User: My target is a 4Fe-4S Mo/W bis-MGD-type domain-containing protein from Thermodesulfobacteriota: MIKKELTCVICPNGCPLEVTLEEGTPPVIKEVSGHTCKKGPAWVEQELINPVRTIASSILVDGGDFPLVSVRTDSAIPLGSIPNVMKAIKATRVKAPVKIGEVLIQKPADTSCNIIATRNVHIGS

My starting design is a 93-residue minibinder: MKETVKKIYNLLKKNGYYIVEFDDEELEYSPEESDKVIEKALKKDEFILYFQKPDKKSAFVLIKGEDGEINIQMVYNGKKYYLSEEELEKFLQ

Modelled complex:
């Protein structure tokens, strides 16, 4: 039995959580305390077993009114997938115009997410 | 950290860069508005700030994502670079 302390990041409260678990692959969560809502324990389980994040970056744009377009993943991805997803983003170049919401990369690095544009980039002069 | 963002902002401002856009807003900001825009950005958990200067040789995107990390991405001579804060300082010298 191992005890770990985490700060819940679901809301601004930042609840200090205490988690009791058995180590393993995956670890087995026995108890979560310190939370003020039911989302705290669920978040702890996700965070300890298979942490996921959304990421934001940019992609090179040719012929645009700005040389970069901001992008993000349209869903959270496993932490372990981030390096390969970033590699795909780094290798991608698109031509203006770019429309907000446009999918610029489908399912990069065998993830279930897409990389979408988060702004417009118009054709430049 | 807000202090890291302020340091990067001041460094870019000192070197003639201003905030041209913020997040997905379809508003182009003037140089005089940059201080107000940075204060709005500092109140958010996540943001994207776009910097340029009149000569348009370089553009920067400053990204604070869900992980809280600050990412500096630059285009220069048609190539994109990922910079640490230290690398940004050296580039601007």
């Amino acid at each position: 039995m191992i005890k770990k302390e985490l700060t819940c990041v679901i809301c601004p409260n930042g609840c200090p959580l205490e988690v009791t678990l058995e180590e393993g692959t995956p670890p087995v969560i026995k108890e979560v305390s310190g939370h003020t809502c039911k989302k705290g324990p669920a978040w702890v389980e996700q965070e300890l077993i298979n942490p996921v994040r959304t990421i934001a970056s940019s992609i090179l744009v040719d012929g645009g009114d700005f040389p970069l377009v901001s992008v993000r993943t349209d869903s959270a991805i496993p932490l372990g997938s981030i390096p390969n997803v970033m590699k795909a983003i780094k290798a991608t170049r698109v031509k203006a115009p770019v429309k907000i919401g446009e999918v610029l990369i489908q399912k990069p690095a065998d993830t279930s997410c897409n990389i979408i544009a988060t702004r417009n980039v118009h054709i430049g002069s | 950290m807000k202090e890291t963002v302020k340091k990067i902002y001041n460094l870019l401002k000192k070197n003639g860069y201003y905030i041209v856009e913020f997040d997905d807003e379809e508003l182009e900001y003037s140089p005089e508005e940059s201080d107000k825009v940075i204060e709005k950005a500092l109140k958010k958990d996540e943001f994207i700030l776009y910097f340029q200067k009149p000569d348009k040789k370089s553009a920067f995107v400053l990204i604070k994502g869900e992980d809280g990390e600050i990412n500096i991405q630059m285009v220069y001579n048609g190539k994109k670079y990922y910079l640490s804060e230290e690398e940004l300082e050296k580039f601007l010298q």

How does it sit on the target?

Advisor: It lays a sheet against it. Binder Tyr50, Val61, Ile63 and Val75 cover a surface that includes target Ala56, Phe66 and Leu68. Binder Gln73 and Lys80 hydrogen-bond to the target strand around Ser58, while Glu21 forms a salt bridge with target Arg119. All structures and binding effects here are computed, not measured.

User: Categorise binder tyrosine 82 to tryptophan: affinity-enhancing, affinity-reducing or affinity-neutral.

Advisor: Affinity-reducing, by prediction. Tyr82, on the binder's fifth strand, rests against Met86 and Lys90 of a target helix. The mutant has no reliable placement, perhaps because the larger ring fits poorly there. The starting design remains the current lead.

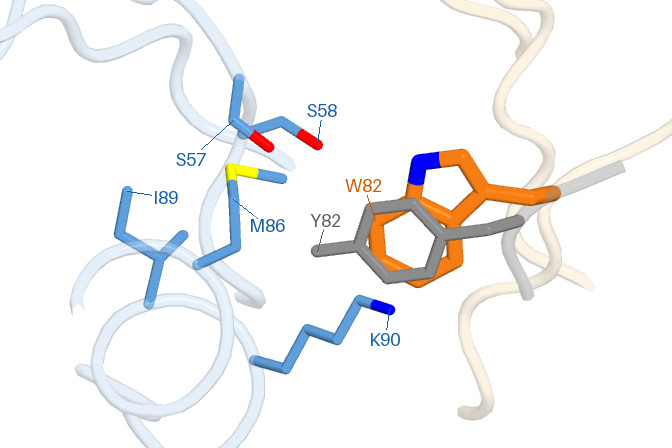
Tyrosine 82 to tryptophan near target Met86 and Lys90, with the old side chain gray, the new one orange and target residues blue. In every panel, a dashed line is a polar contact in that particular model; the text counts only contacts that most of the models share.

User: Tyrosine 50 to phenylalanine with glutamine 73 to glutamate: good idea or bad idea for binding?

Advisor: Good idea; predicted affinity rises. Phe50 gives up a hydrogen bond to target Ser70 but still packs against Phe66, Ser70 and Arg119. Glu73 keeps the bonds to target Ser57 and Ser58, whose hydroxyls suit a carboxylate, and adds packing against Ser57. Binder Lys80 gains a bond to target Ser57, and Tyr82 one to the target's Met86 backbone. Neither mutation can be credited alone, and both enter the current lead.

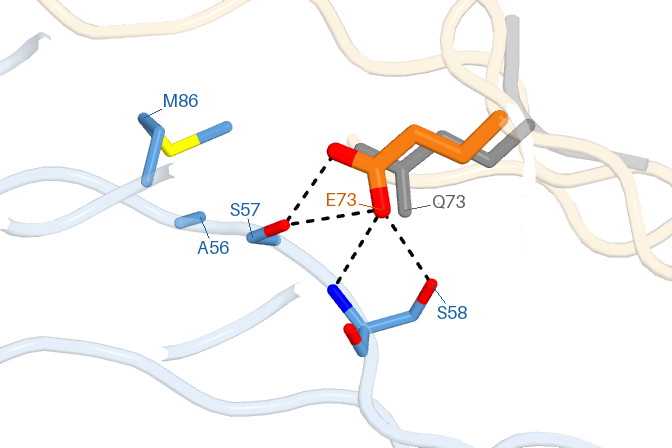
Glutamine 73 to glutamate near target Ser57 and Ser58.

User: Is binding enhanced by the glutamate 46 to aspartate mutant?

Advisor: No, it is predicted to be diminished. Glu46, in a binder loop, forms a salt bridge with target Arg72. Aspartate keeps the charge but makes no lasting contact, probably because it is one carbon shorter. Three binder residues elsewhere, Glu66, Lys80 and Tyr82, also lose hydrogen bonds.

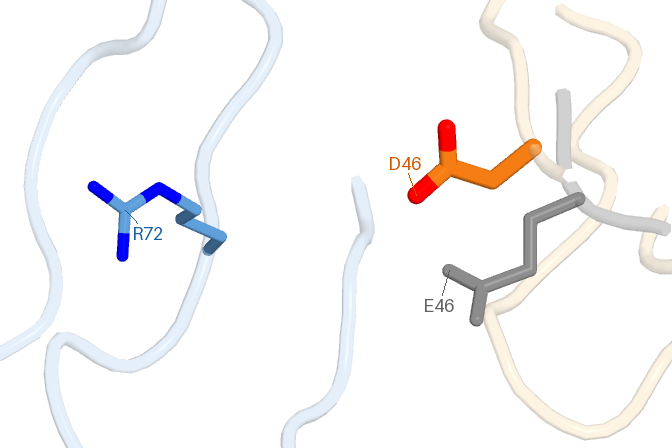
Glutamate 46 to aspartate near target Arg72.

User: Will glutamate 66 to tyrosine let the binder engage the target more strongly?

Advisor: No, less strongly, as modelled. Glu66 reaches from a binder loop to hydrogen-bond with the side chain and backbone of target Thr54. Tyrosine only grazes target Arg53, and binder Ala59 and Val75 come away from target Pro67, suggesting that the ring disturbs how the sheet sits.

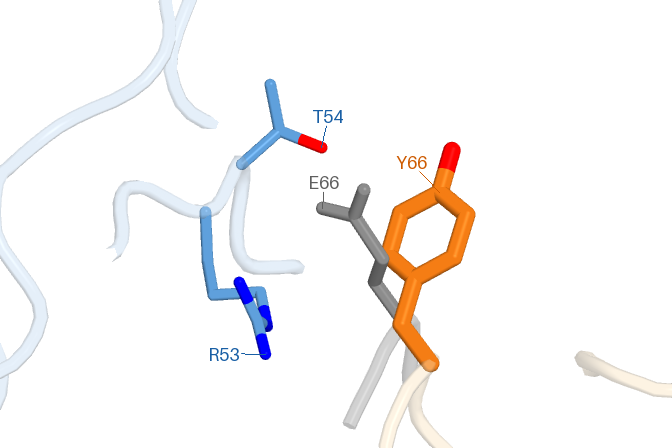
Glutamate 66 to tyrosine near target Arg53 and Thr54.

User: How would you categorise glutamate 66 to tryptophan?

Advisor: Strongly affinity-reducing, by prediction. The current lead bonds to target Thr54 here, whereas this mutant finds no convincing docked position. The still larger ring may be harder for this loop to accommodate.

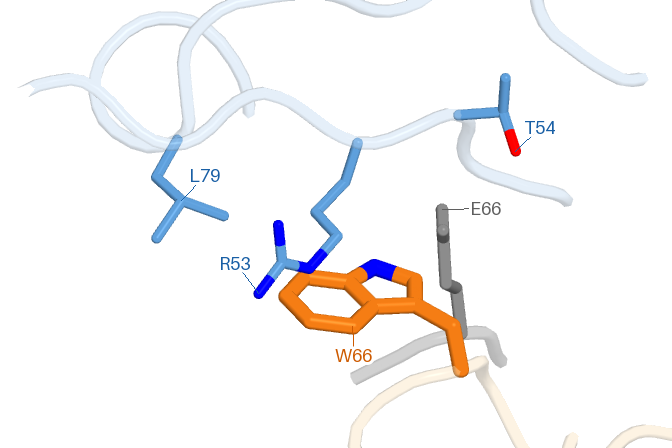
Glutamate 66 to tryptophan, laid onto the earlier design's pose, near target Arg53, Thr54 and Leu79.

User: Lysine 80 to glutamine: good idea or bad?

Advisor: Bad idea; predicted binding drops. Lys80, on the fifth strand, bonds to target Ser57 and the Ser58 backbone and lies against Leu60. Glutamine keeps the latter contacts, trades Ser57 for the Ser58 side chain and adds Leu68, while binder Tyr82 loses its bond to target Met86. With so much retained, the contacts don't clearly explain the drop.

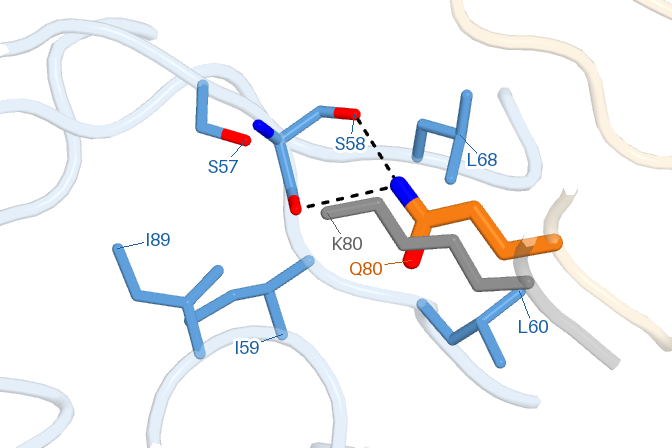
Lysine 80 to glutamine near target Ser57, Ser58, Leu60 and Leu68.

User: Is binding enhanced by phenylalanine 50 to tyrosine together with isoleucine 63 to lysine?

Advisor: No, predicted binding is greatly diminished. In the current lead, Phe50 lies against target Phe66, Ser70 and Arg119, and Ile63 covers target Ala56 and Ser57. The mutant cannot be placed with confidence. Since the starting design accommodates Tyr50, burying a charge at 63 is the likelier cause, though no mutant isolates it.

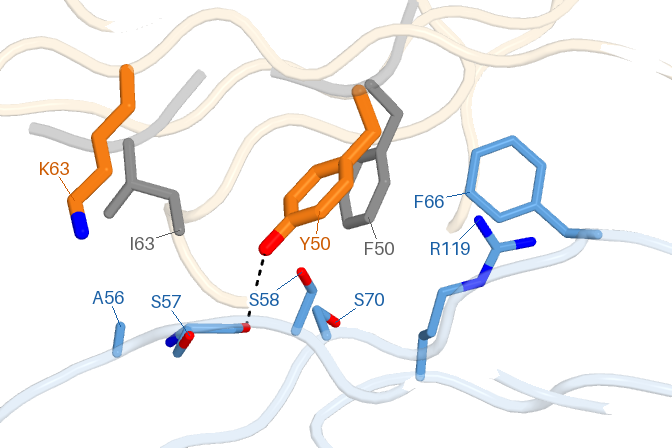
Phenylalanine 50 to tyrosine and isoleucine 63 to lysine near target Ala56, Ser57, Phe66 and Ser70.

User: Will glutamate 73 to threonine plus lysine 79 to tyrosine make the binder engage more strongly?

Advisor: No, far less strongly, by prediction, and no dependable complex emerges. Glu73 bonds to target Ser57 and Ser58, whereas Lys79 only brushes target Leu60. Threonine may be too short to reach the serines, but the new tyrosine could also contribute.

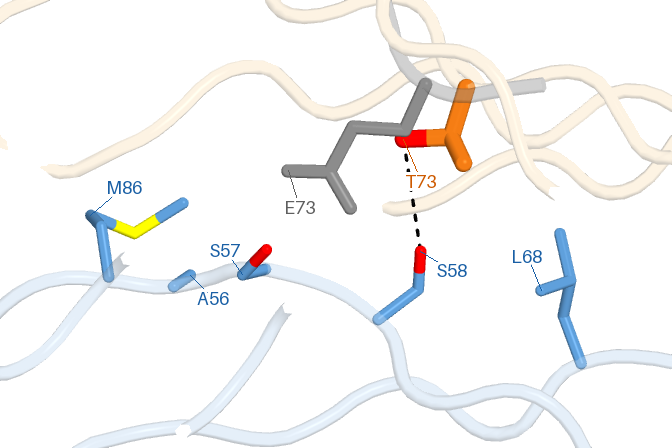
Glutamate 73 to threonine near target Ser57 and Ser58.

User: Categorise aspartate 24 to threonine.

Advisor: Affinity-neutral, as computed. Asp24, in a binder loop, skims target Thr118, while threonine settles against target Ile100. That small nonpolar contact brings no evident benefit, so the current lead keeps aspartate.

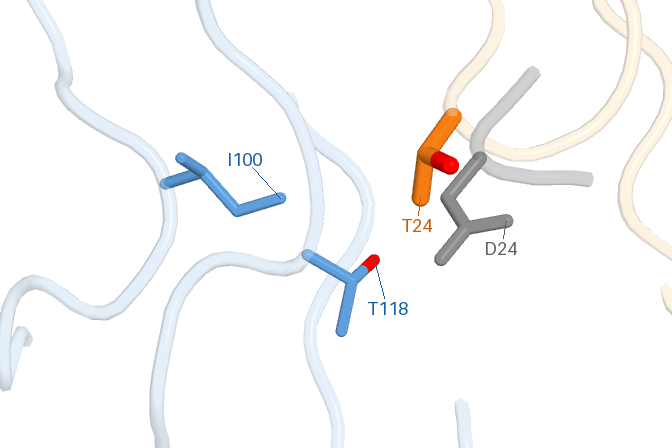
Aspartate 24 to threonine near target Ile100 and Thr118.

User: Glycine 65 to glutamine: good or bad for binding?

Advisor: Good; predicted affinity rises sharply. Gly65, on the third strand, has no side chain and no stable contact. Glutamine packs against target Ala56 and hydrogen-bonds to its backbone, apparently filling unused space with an amide that suits an exposed peptide group. Binder Lys80 loses its bond to target Ser57, yet this mutant becomes the current lead.

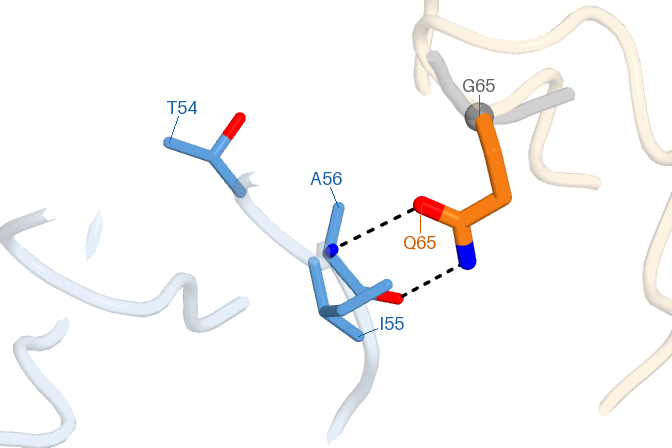
Glycine 65 to glutamine near target Thr54, Ile55 and Ala56.

User: Is binding enhanced by lysine 79 to glutamine?

Advisor: No, it is essentially unaltered in the prediction. Both side chains merely brush target Leu60 from the fifth strand, and glutamine also grazes Arg93, so the position seems peripheral. Binder Lys80 regains its bond to target Ser57 without apparent benefit. The mutation is not kept.

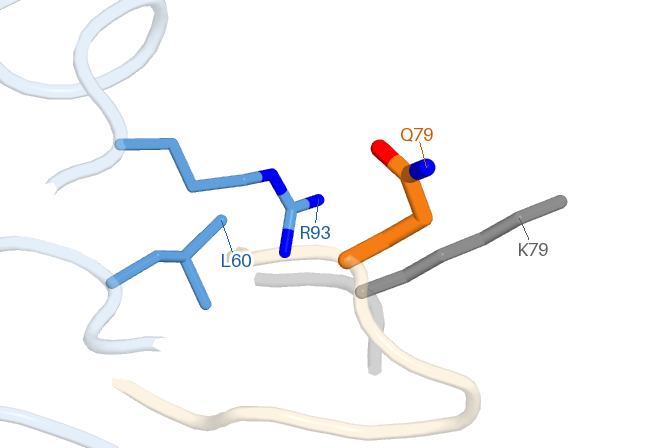
Lysine 79 to glutamine near target Leu60 and Arg93.

User: Will aspartate 24 to asparagine with glutamate 73 to leucine give stronger engagement?

Advisor: No, much weaker engagement is expected, with no trustworthy binding arrangement. Asp24 only skims target Ile100 and Thr118, and its position tolerates threonine. Suspicion therefore falls on Leu73, whose side chain cannot replace glutamate's hydrogen bonds to target Ser57 and Ser58, although the two effects aren't separated.

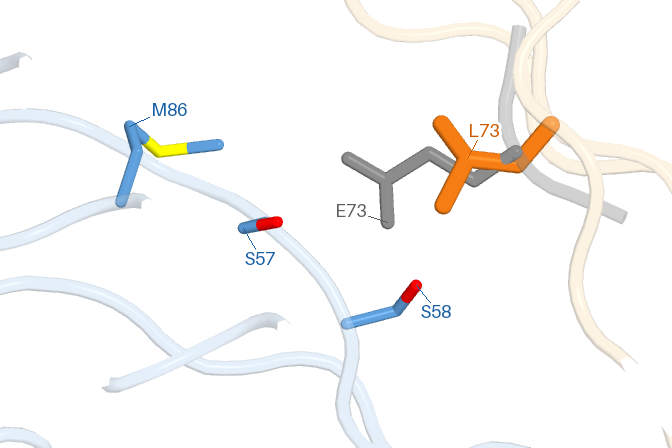
Glutamate 73 to leucine near target Ser57, Ser58 and Met86.

User: Which category fits glutamate 66 to threonine?

Advisor: Affinity-neutral, by prediction. Threonine gives up the packing against target Arg53 and the bonds to Thr54, which it now hardly reaches. Those bonds therefore look dispensable, and bulk better explains the tyrosine and tryptophan results. The current lead keeps Glu66.

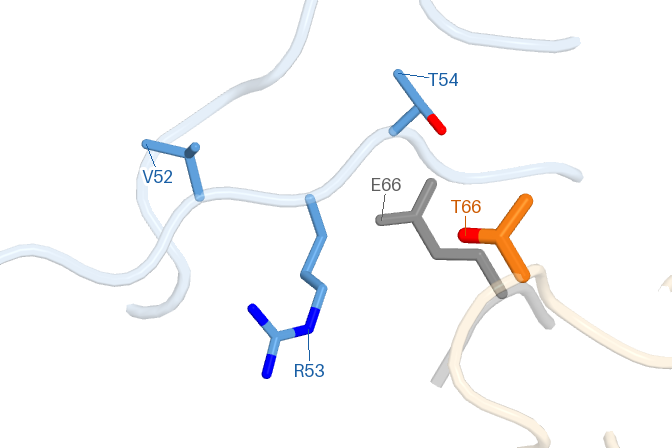
Glutamate 66 to threonine near target Val52, Arg53 and Thr54.

User: Glutamate 21 to glycine: good idea or bad?

Advisor: Good idea; modelled affinity rises. The first strand loses its salt bridge and packing with target Arg119, but the backbones of binder Asp23 and Glu25 now hydrogen-bond to that arginine. Binder Glu26 also gains a bond to target His122. Removing the side chain may let the neighbouring loop settle closer. This becomes the current lead.

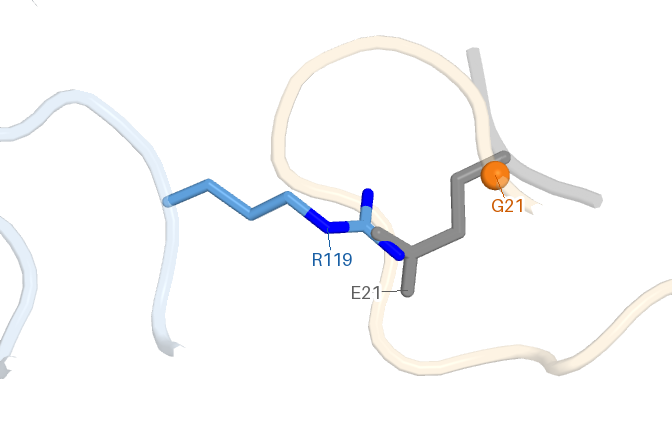
Glutamate 21 to glycine near target Arg119.

User: Is binding enhanced by isoleucine 38 to phenylalanine?

Advisor: No, predicted binding is essentially unaltered. The position lies in the binder's second helix, where neither residue makes a persistent target contact. Ile38 stays.

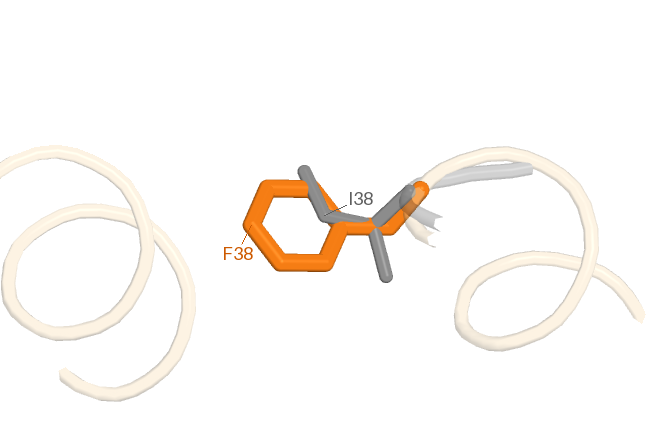
Isoleucine 38 to phenylalanine, with no target residue close enough to draw.

User: Will glutamate 25 to tyrosine let the binder engage more strongly?

Advisor: No, less strongly, as computed. Tyrosine leans on target Thr118, but the backbone bonds from binder positions 23 and 25 to target Arg119 disappear, as do those from binder Glu26 to target Asn120 and His122. The ring seems to shift the loop, and new contacts between binder Lys80 and target Ser58 don't compensate.

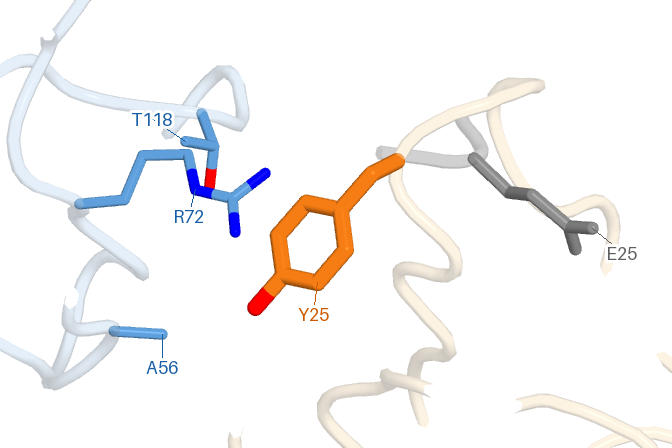
Glutamate 25 to tyrosine, with the old binder laid onto the new pose, near target Ala56, Arg72 and Thr118.

User: Categorise lysine 80 to tryptophan.

Advisor: Strongly affinity-reducing, by prediction. Slender Lys80 bonds to target Ser57 and Ser58 while lying along Leu60. With tryptophan the placement becomes uncertain, plausibly because a broad, rigid ring cannot fit the same space.

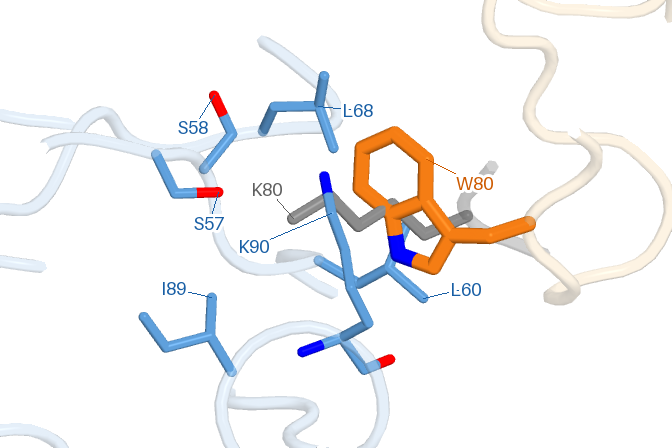
Lysine 80 to tryptophan near target Ser57, Ser58 and Leu60.

User: Which design comes out best overall?

Advisor: The one combining glutamate 21 to glycine, tyrosine 50 to phenylalanine, glycine 65 to glutamine and glutamine 73 to glutamate. It has a confidently modelled interface and is predicted to bind far better than the start.

Its sequence is: MKETVKKIYNLLKKNGYYIVGFDDEELEYSPEESDKVIEKALKKDEFILFFQKPDKKSAFVLIKQEDGEINIEMVYNGKKYYLSEEELEKFLQ

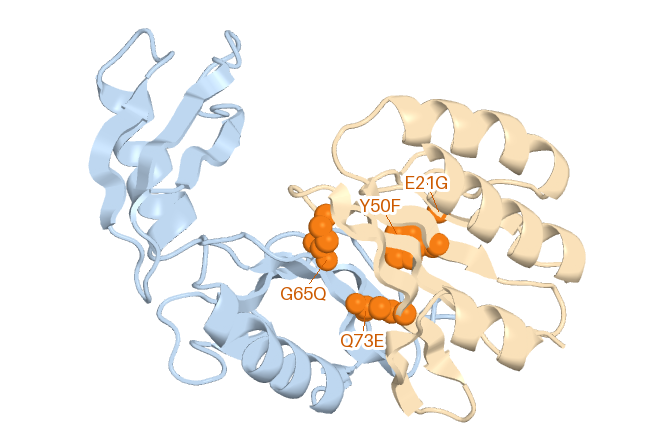
The whole final complex, with the target pale blue, the binder pale orange and side chains that differ from the start as orange spheres.

User: What does this target want from a binder?

Advisor: The predictions favor hydrogen-bonding partners along the target strand from Ala56 to Ser58: glutamine at binder position 65, glutamate at 73 and lysine at 80. Beside them, nonpolar Phe50, Val61, Ile63 and Val75 cover the target surface around Ala56, Phe66 and Leu68, and Tyr82 meets the target helix. At the edges, they favor glutamate at 46, long enough to reach target Arg72, and glycine at 21, which appears to let the binder's loop backbone engage target Arg119.

They disfavor aromatic rings at 25, 66 and 80, and tryptophan at 82. On the weaker evidence of paired mutations, they also disfavor lysine at 63 and threonine or leucine at 73.